# Designing an antibody Fv against a putative methyltransferase

A binder at this site had to satisfy two kinds of chemistry at once. The helices presented aromatic and small nonpolar residues, which call for close packing, while the neighbouring loops carried charged side chains and exposed backbone, which need polar partners if they are to give up their water. The target was a putative methyltransferase from Sandaracinus amylolyticus, possibly a single domain of it. All structures and outcomes described here were computed, and none was measured in an experiment.

Target sequence: MAKPRARDPEETPPFERVQALVKRIPRGRVATYGQLSRMIDGRLTPVGVGWAIRAASDAIPWQRVVGAKGRISTEREHPGLQREMLESEGVRFDDEGRVDLERHGWEPSVR

Starting Fv: VH: QVKLVQSGAEVKKPGASVKVSCKASGYTFTSYFMAWVRQAPGQGLEWIGEIAPRYGNTNYAQKFQGRATMTADTSTSTVYMELSSLRSEDTAVYYCARVNFALGVFDVWGQGTTVTVSS VL: DIQMTQSPSSLSASVGDRVTITCQASQDFDVVFNWYQQKPGKAPKLLIYYTYRLHSGVPSRFSGSGSGTDYTFTISSLQPEDIATYYCQQVSIFSSTFGGGTKVEIK

Backbone model:
Amino acid sequence: MAKPRARDPEETPPFERVQALVKRIPRGRVATYGQLSRMIDGRLTPVGVGWAIRAASDAIPWQRVVGAKGRISTEREHPGLQREMLESEGVRFDDEGRVDLERHGWEPSVR
Amino acid sequence: QVKLVQSGAEVKKPGASVKVSCKASGYTFTSYFMAWVRQAPGQGLEWIGEIAPRYGNTNYAQKFQGRATMTADTSTSTVYMELSSLRSEDTAVYYCARVNFALGVFDVWGQGTTVTVSS
Amino acid sequence: DIQMTQSPSSLSASVGDRVTITCQASQDFDVVFNWYQQKPGKAPKLLIYYTYRLHSGVPSRFSGSGSGTDYTFTISSLQPEDIATYYCQQVSIFSSTFGGGTKVEIK
Repeated sequence: MAKPRARDPEETPPFERVQALVKRIPRGRVATYGQLSRMIDGRLTPVGVGWAIRAASDAIPWQRVVGAKGRISTEREHPGLQREMLESEGVRFDDEGRVDLERHGWEPSVR
Repeated sequence: QVKLVQSGAEVKKPGASVKVSCKASGYTFTSYFMAWVRQAPGQGLEWIGEIAPRYGNTNYAQKFQGRATMTADTSTSTVYMELSSLRSEDTAVYYCARVNFALGVFDVWGQGTTVTVSS
Repeated sequence: DIQMTQSPSSLSASVGDRVTITCQASQDFDVVFNWYQQKPGKAPKLLIYYTYRLHSGVPSRFSGSGSGTDYTFTISSLQPEDIATYYCQQVSIFSSTFGGGTKVEIK
């Protein structure tokens, strides 16, 4: 009897894996697209992570995901909305409109 | 074999709409995005927008917001792009392209659909 | 919206010459950068992705480099079959932009 051919990496599609990670980001904390990309071993680029988040925005706390160095990347699509949502969670922005990642960055448990 | 087959050439008058189709085969349709790119005669490539067939969400270039509408039919593995209020400058070849969002590339392209807008 | 400046718009070179095409982008974060070849009457074809990686089946005379906003595409030894128009592309989370193209011809 021949062995089934294994197809690595995946049982969980990259979309669902990113979405599950985003659901874990606590209120008042943020992660970057690059951070999430690294947490899934680069299976999606930071751009791909962003697309996965946009695809599921109604179901996950998408506002807690920011660009490199704390930049807000949704302003073209939703002017001011992401910032308003993050400020309601206690997140502070600097004079350039960036989130302070040292203060608000998510440090997930490795387990 | 991955393949994107587009609908045939269209001739339209100014003010009309056109709807171009792109039928995908050879891969899991809902695992990739689909982009639309056009090319006017003698000109470069111009991104119109993209659709994620899995969830139906779209994103359009600012220039096309309000005129372009993309839809997907997962039962036939087909994406549609409709462009309304046509003008002569919309004369172009319209391409669909599969977006491998894991890499951020347009890795497979349709053959193109020529749309001519003339009075 | 991302702005892309691709240079030159056209060039003419001899077989065996080194050809260099450049692109400058307006954004340098959360993006990927690719290069495409388009022959007359045909759809574009991916050559290089993620700045420097060759797509499957692409000859090693093609290469890419760059960082930040400045990117370079090189054909180390131009061949007759390389007559085409070349496009850079920057892909961000919310948009994609192509350079204006560089038409490459043989002298």

Binder residues are marked HC (heavy chain) or LC (light chain), and unmarked residues belong to the target. Numbering runs sequentially along each chain and follows no antibody scheme.

In the starting model, HC Phe33, HC Val99, HC Phe101 and LC Val91 gathered around Trp51, and HC Ala102 paired its backbone with that of Thr45. Each round altered the current lead and was compared with it.

## CDR-L1 near Val47 and Ala68

Round 1 tested LC V31L, and predicted affinity decreased. The valine, in CDR-L1, had only grazed Val47, and the leucine variant gave no reliable bound structure. Leucine reaches farther and lacks valine's branch next to the backbone, so it may have fitted the loop less well, but so faint a contact explained little.

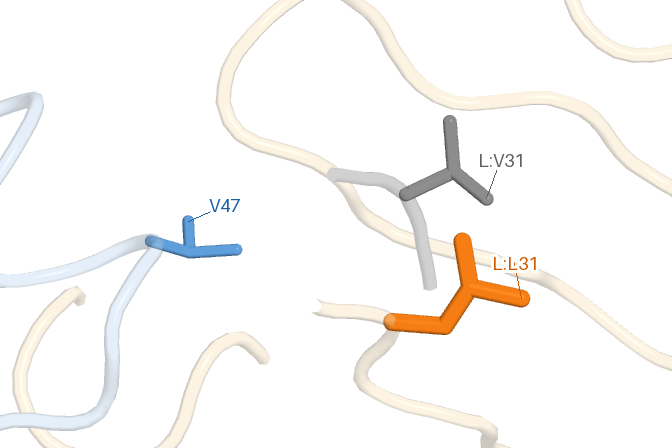
LC V31L is shown beside Val47, with the old side chain in gray, the new one in orange and target residues in blue. Each close-up shows one of several predicted models, with close polar atoms joined by dashes; the description keeps to bonds found in a majority of the models.

In round 2, the neighbouring change LC D30L was predicted to be deleterious. The aspartate had formed a hydrogen bond to the backbone of Ala68, whereas the leucine variant could not be placed on the target with confidence. A hydrocarbon side chain cannot make that bond, which probably left a backbone group short of a partner. The starting design remained the current lead.

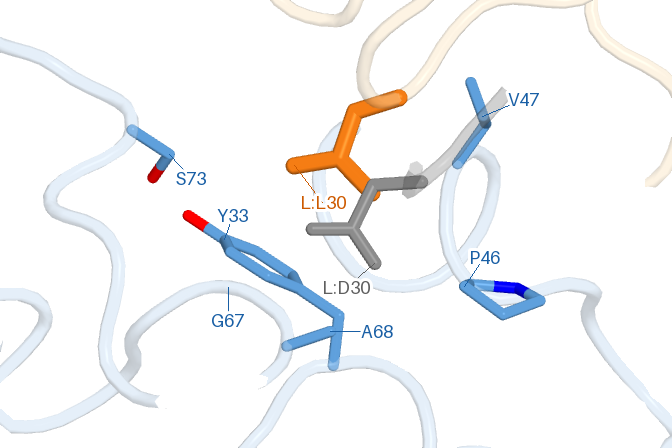
LC D30L is shown with Tyr33, Pro46, Val47, Gly67, Ala68 and Ser73.

## CDR-H3 at Phe15

Round 3 introduced HC F101R, and predicted binding was stronger. The phenylalanine, in CDR-H3, had rested against Phe15, Leu44 and Trp51. Arginine kept the contact with Phe15 and formed a salt bridge with Glu11. Its long stem and flat, charged tip plausibly suited a spot where an aromatic patch met an acidic stretch.

The whole binder also moved. New hydrogen bonds joined HC Ser31 to Asp8, HC Asn59 to Arg76, and the HC Leu103 backbone to Thr45. Salt bridges from HC Arg54 to Glu16 and from LC Asp1 to Arg76 disappeared, as did the packing of LC Ile93 against Tyr33. The gain therefore could not be assigned to the Glu11 bridge alone. This variant became the current lead.

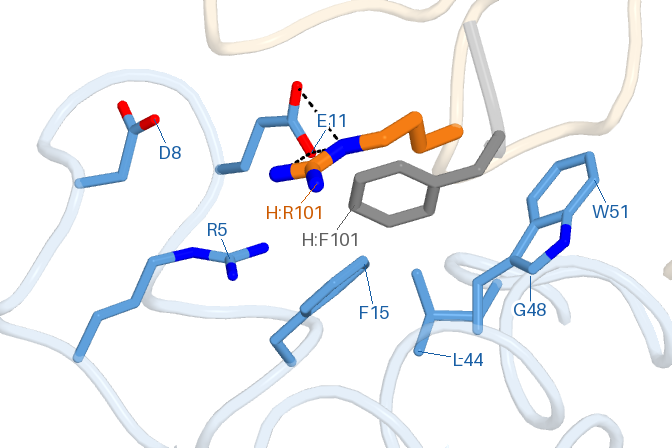
HC F101R is shown with Arg5, Asp8, Glu11, Phe15, Leu44 and Trp51.

## CDR-L2 and CDR-L3 against the target's loops

With LC R53Y, in round 4, predicted affinity decreased sharply. In the current lead, this CDR-L2 arginine lay against Gly42 and hydrogen-bonded to its backbone. The tyrosine variant had no trustworthy binding geometry. Tyrosine can donate a hydrogen bond, but its rigid ring may have been unable to deliver it to the same place.

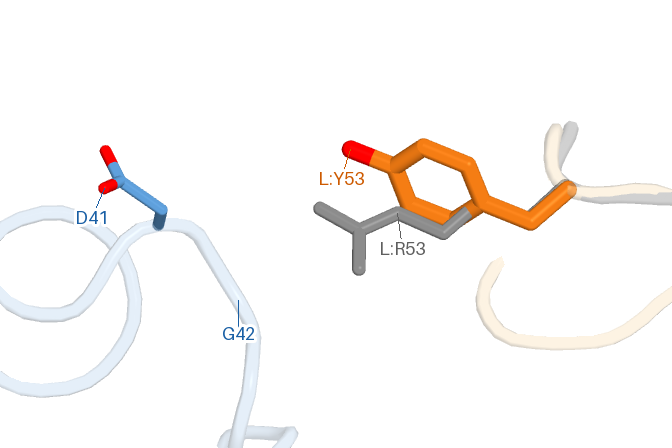
LC R53Y, laid onto the earlier design's pose, is shown near Asp41 and Gly42.

Round 5 tried LC R53Q, which was strongly disfavored by the calculation. Again no convincing complex emerged to replace the one with the Gly42 contact. Glutamine is flexible and polar, so ring stiffness could not account for both results. Arginine's reach, its positive charge, or both seemed to matter here.

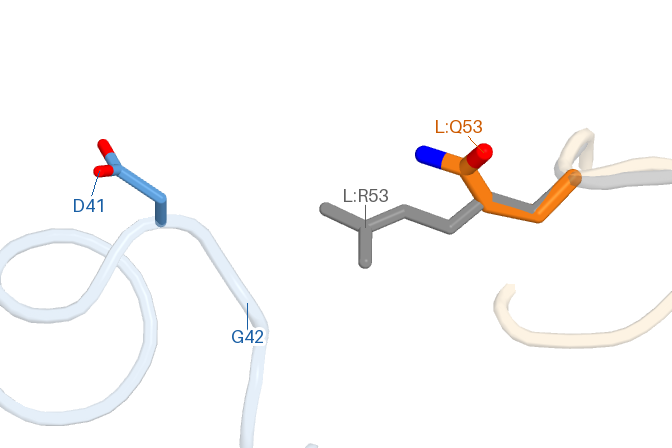
LC R53Q, laid onto the earlier design's pose, is shown near Asp41 and Gly42.

Predicted binding was much weaker in round 6, with LC F94W. The CDR-L3 phenylalanine had packed against Arg76 and Glu77, and the tryptophan variant's position on the target was uncertain. Charged residues offer nonpolar stems for a ring to lie on, but the larger indole may have exceeded the available room.

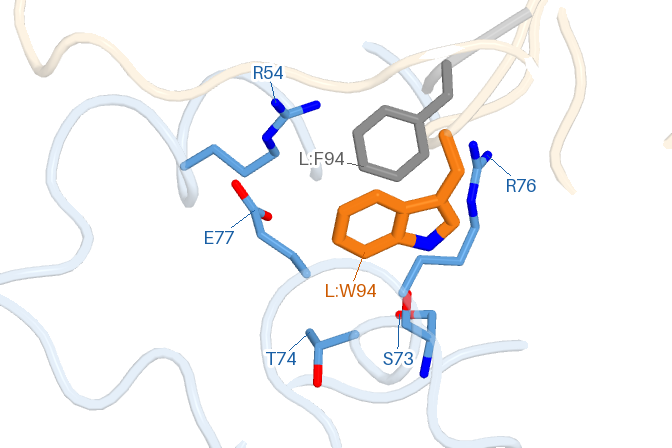
LC F94W is shown with Arg54, Ser73, Thr74, Arg76 and Glu77.

## The heavy-chain loops and CDR-L3

Round 7 made the CDR-H2 change HC N57V, and predicted affinity decreased. Neither asparagine nor valine touched the target consistently. Elsewhere, however, HC Ser31 lost its hydrogen bond to Asp8, HC Leu103 its packing against Thr45, and LC Asp28 the salt bridge it had made with Lys69 in the current lead. An indirect effect on loop shape was possible, although the local contacts offered no explanation.

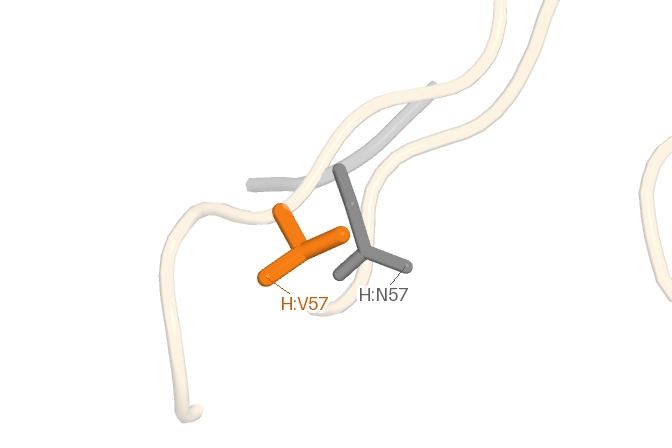
HC N57V is shown with no target residue close enough to be drawn.

Round 8 combined HC Y32R with HC A102N, and the pair was predicted to be deleterious. In CDR-H1, a tyrosine that had just brushed Glu10 became an arginine that formed a salt bridge with it. In CDR-H3, asparagine preserved the alanine's backbone hydrogen bonds with Thr45 and added packing against Leu44.

The added contacts thus did not explain the outcome. The cost of stripping water from polar groups may have outweighed them, but neither change was tested separately.

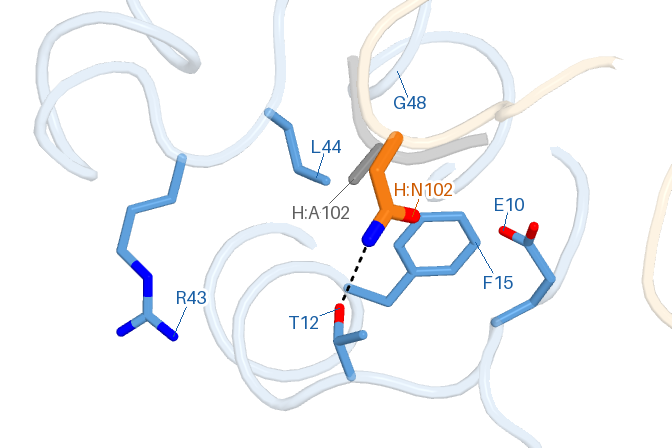
HC A102N is shown with Glu10, Thr12, Phe15, Arg43, Leu44 and Gly48.

The calculation disfavored LC I93T in round 9. The CDR-L3 isoleucine had packed against Gly50 and Arg54 while its backbone hydrogen-bonded to Trp51. Threonine retained the Trp51 and Arg54 contacts but no longer covered Gly50, and the hydrogen bonds from HC Ser31 to Asp8 and HC Asn59 to Arg76 were lost. A glycine leaves a hollow on a helix, which the longer, nonpolar isoleucine probably filled better.

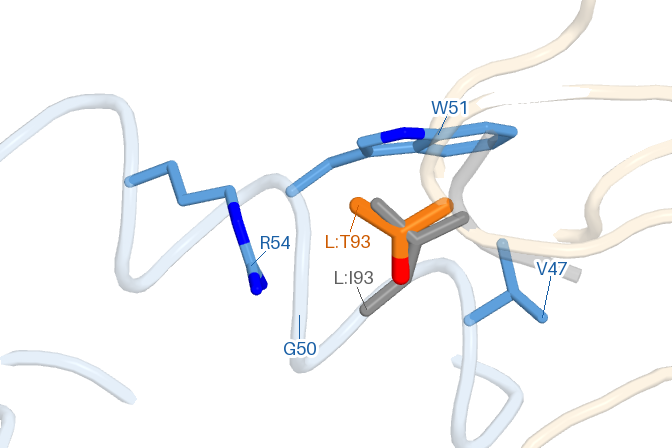
LC I93T is shown with Val47, Gly50, Trp51 and Arg54.

Round 10 paired HC N57V with LC F94Y, and predicted binding was far weaker. HC Asn57 had lacked a stable partner, while LC Phe94 had lain against Arg76 and Glu77. The double variant yielded no dependable pose. Because HC N57V alone had cost less, the tyrosine probably added to the penalty, perhaps because its hydroxyl needed extra room.

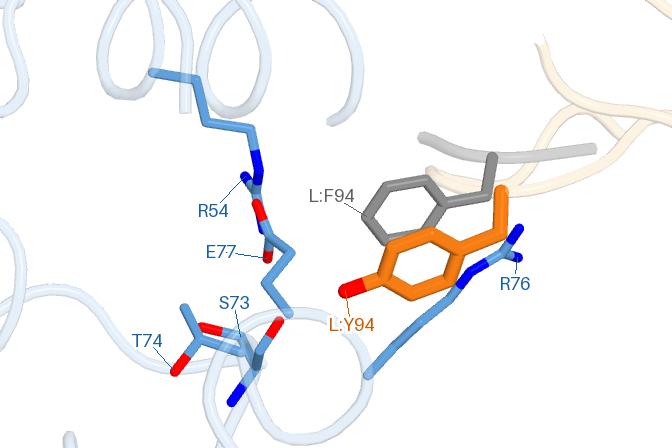
LC F94Y, laid onto the earlier design's pose, is shown with Arg54, Ser73, Thr74, Arg76 and Glu77.

In round 11, LC F29D together with LC F94Y was predicted to be strongly deleterious. In CDR-L1, the phenylalanine's packing against Arg71 gave way to a salt bridge from the aspartate. LC Tyr94 packed against Arg54 and hydrogen-bonded to Ser73, leaving the former contacts with Arg76 and Glu77. The binder shifted, and HC Ser31 lost its bond to Asp8. The new polar contacts apparently did not repay what was given up, though this round could not divide the cost between the changes.

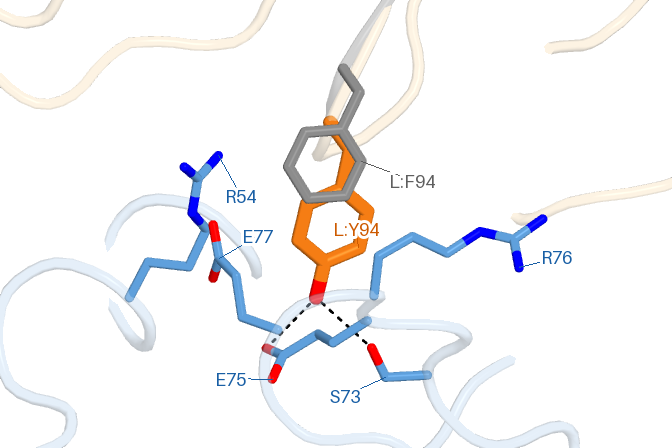
LC F94Y is shown with Arg54, Ser73, Glu75, Arg76 and Glu77.

Round 12 brought in HC T28Y and HC L103Y, and predicted affinity decreased steeply. HC Thr28, in CDR-H1, had made no lasting target contact. HC Leu103, in CDR-H3, had packed against Thr45 and hydrogen-bonded to it through the backbone. The variant could not be docked reliably. Crowding near Thr45 was a reasonable guess, but the effects of the two tyrosines were not separated. The current lead still carried only HC F101R.

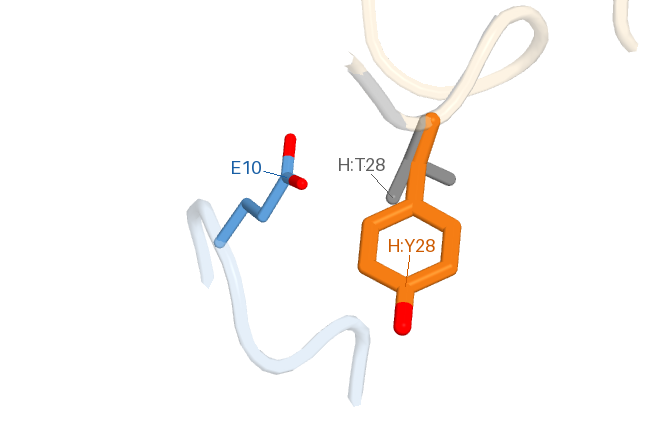
HC T28Y, laid onto the earlier design's pose, is shown near Glu10.

## CDR-L1 at Arg71 and CDR-H3 at Trp51

Round 13 tested LC F29D alone, and predicted binding was much weaker. Where phenylalanine had packed against Arg71, aspartate only skimmed Ala68 and Arg71, with no salt bridge. The pose moved, restoring the contacts of LC Asp1 with Arg76 and LC Ile93 with Tyr33. However, HC Asn59 lost its hydrogen bond to Arg76, HC Leu103 its packing against Thr45, and LC Arg53 its bond to Gly42. Placing an acid near an arginine had not guaranteed a useful pairing.

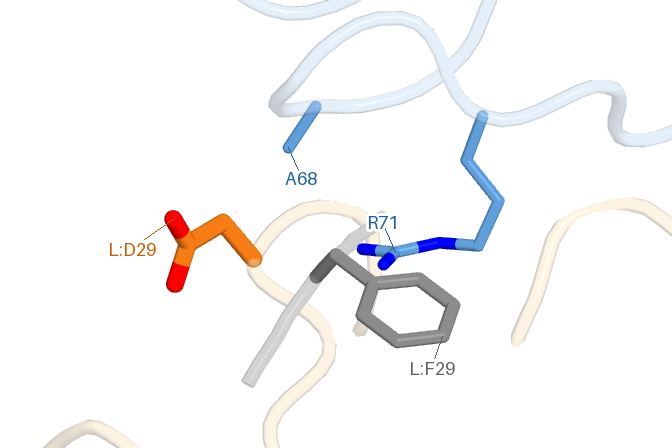
LC F29D is shown with Ala68 and Arg71.

HC R101L, in round 14, was heavily disfavored by the calculation. Leucine packed against Phe15 and Trp51 but could not keep arginine's salt bridge with Glu11. The binder shifted and LC Ile93 regained Tyr33, while the hydrogen bonds acquired in round 3, to Asp8, Arg76 and Thr45, all disappeared. Since arginine had also outperformed phenylalanine, nonpolar packing alone seemed insufficient at this position.

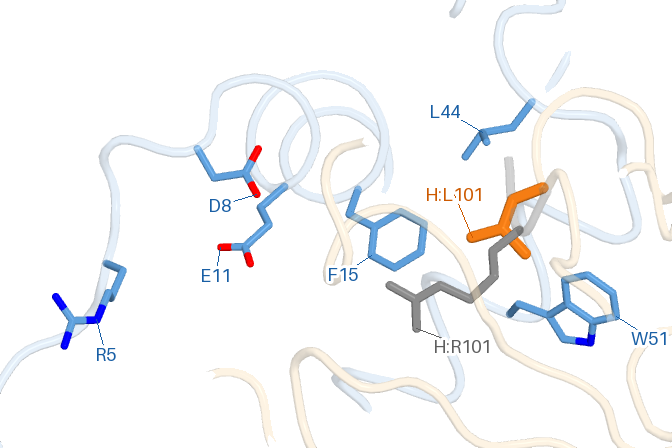
HC R101L is shown with Arg5, Asp8, Glu11, Phe15, Leu44 and Trp51.

Round 15 combined HC G104A with LC F29D, and predicted affinity increased greatly. The CDR-H3 glycine had scarcely reached Thr45 and Trp51, whereas alanine packed against Val47 and Trp51. LC Asp29 replaced the ring's packing on Arg71 with a salt bridge and also lay against Ala68. In the shifted pose, HC Phe33 gained contact with Phe15, and HC Tyr55 with Phe15 and Ala55. HC Leu103 lost its contacts with Thr45, and LC Asp28 its bridge to Lys69.

This variant differed from that of round 13 only by HC G104A, so the alanine made the difference when LC Asp29 was present. Its methyl group may have filled a small gap or steadied the loop. Alanine was never tested alone, leaving open whether the aspartate helped or was merely tolerated. Both changes entered the current lead.

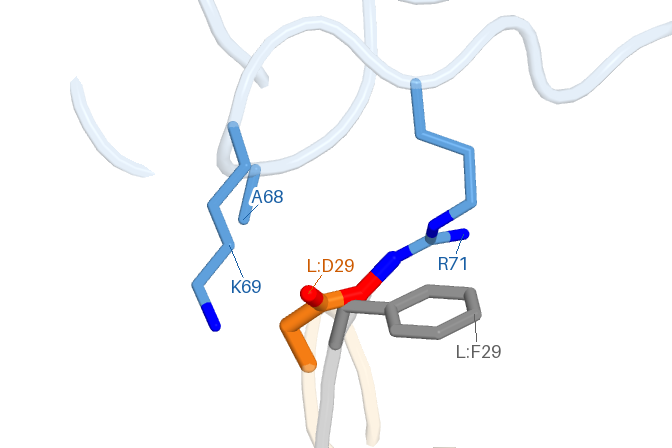
LC F29D is shown with Ala68, Lys69 and Arg71.

## The interface as a whole

The best design overall came from round 15 and carried HC F101R, HC G104A and LC F29D. Its predicted binding was far stronger than that of the start, and its interface was modelled with confidence.

Final Fv: VH: QVKLVQSGAEVKKPGASVKVSCKASGYTFTSYFMAWVRQAPGQGLEWIGEIAPRYGNTNYAQKFQGRATMTADTSTSTVYMELSSLRSEDTAVYYCARVNRALAVFDVWGQGTTVTVSS VL: DIQMTQSPSSLSASVGDRVTITCQASQDDDVVFNWYQQKPGKAPKLLIYYTYRLHSGVPSRFSGSGSGTDYTFTISSLQPEDIATYYCQQVSIFSSTFGGGTKVEIK

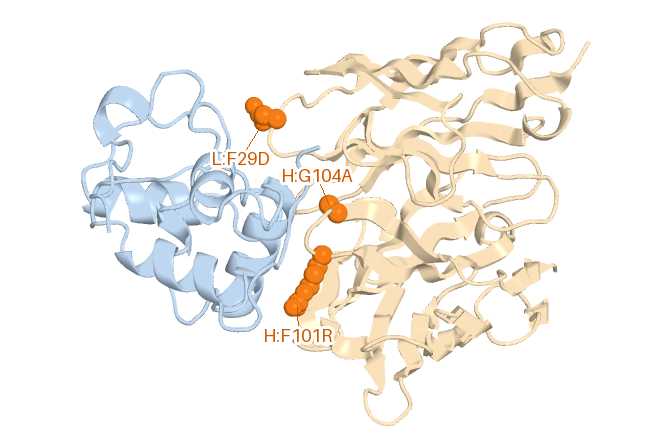
The whole final complex is shown with the target in pale blue, the binder in pale orange and the side chains that differ from the start as orange spheres.

The predictions favored close packing around Phe15, Val47 and Trp51. HC Phe33, HC Val99 and LC Val91 covered Trp51, HC Tyr55 met Phe15, and the small HC Ala104 fitted against Val47 and Trp51. Arginine was preferred to phenylalanine or leucine at HC 101. In the final model it lay against Phe15 and Trp51 without the Glu11 bridge, so that pairing did not appear essential. In CDR-L3, the calculations favored nonpolar isoleucine at LC 93 over Gly50, and phenylalanine at LC 94 rather than a larger ring.

Around this core, the favored design offered polar partners to the target's loops: the HC Ala102 backbone for Thr45, LC Asp30 for Ala68 and Arg71, and HC Asn59 and LC Asp1 for Arg76. Aspartate at LC 29 was favored only in company with HC Ala104. The predictions also supported keeping LC Arg53, LC Val31 and HC Asn57, although none made a prominent contact in the final model. They argued against removing side chains that bonded to the target's backbone, against adding bulky rings, and against assuming that a new salt bridge would by itself improve a design.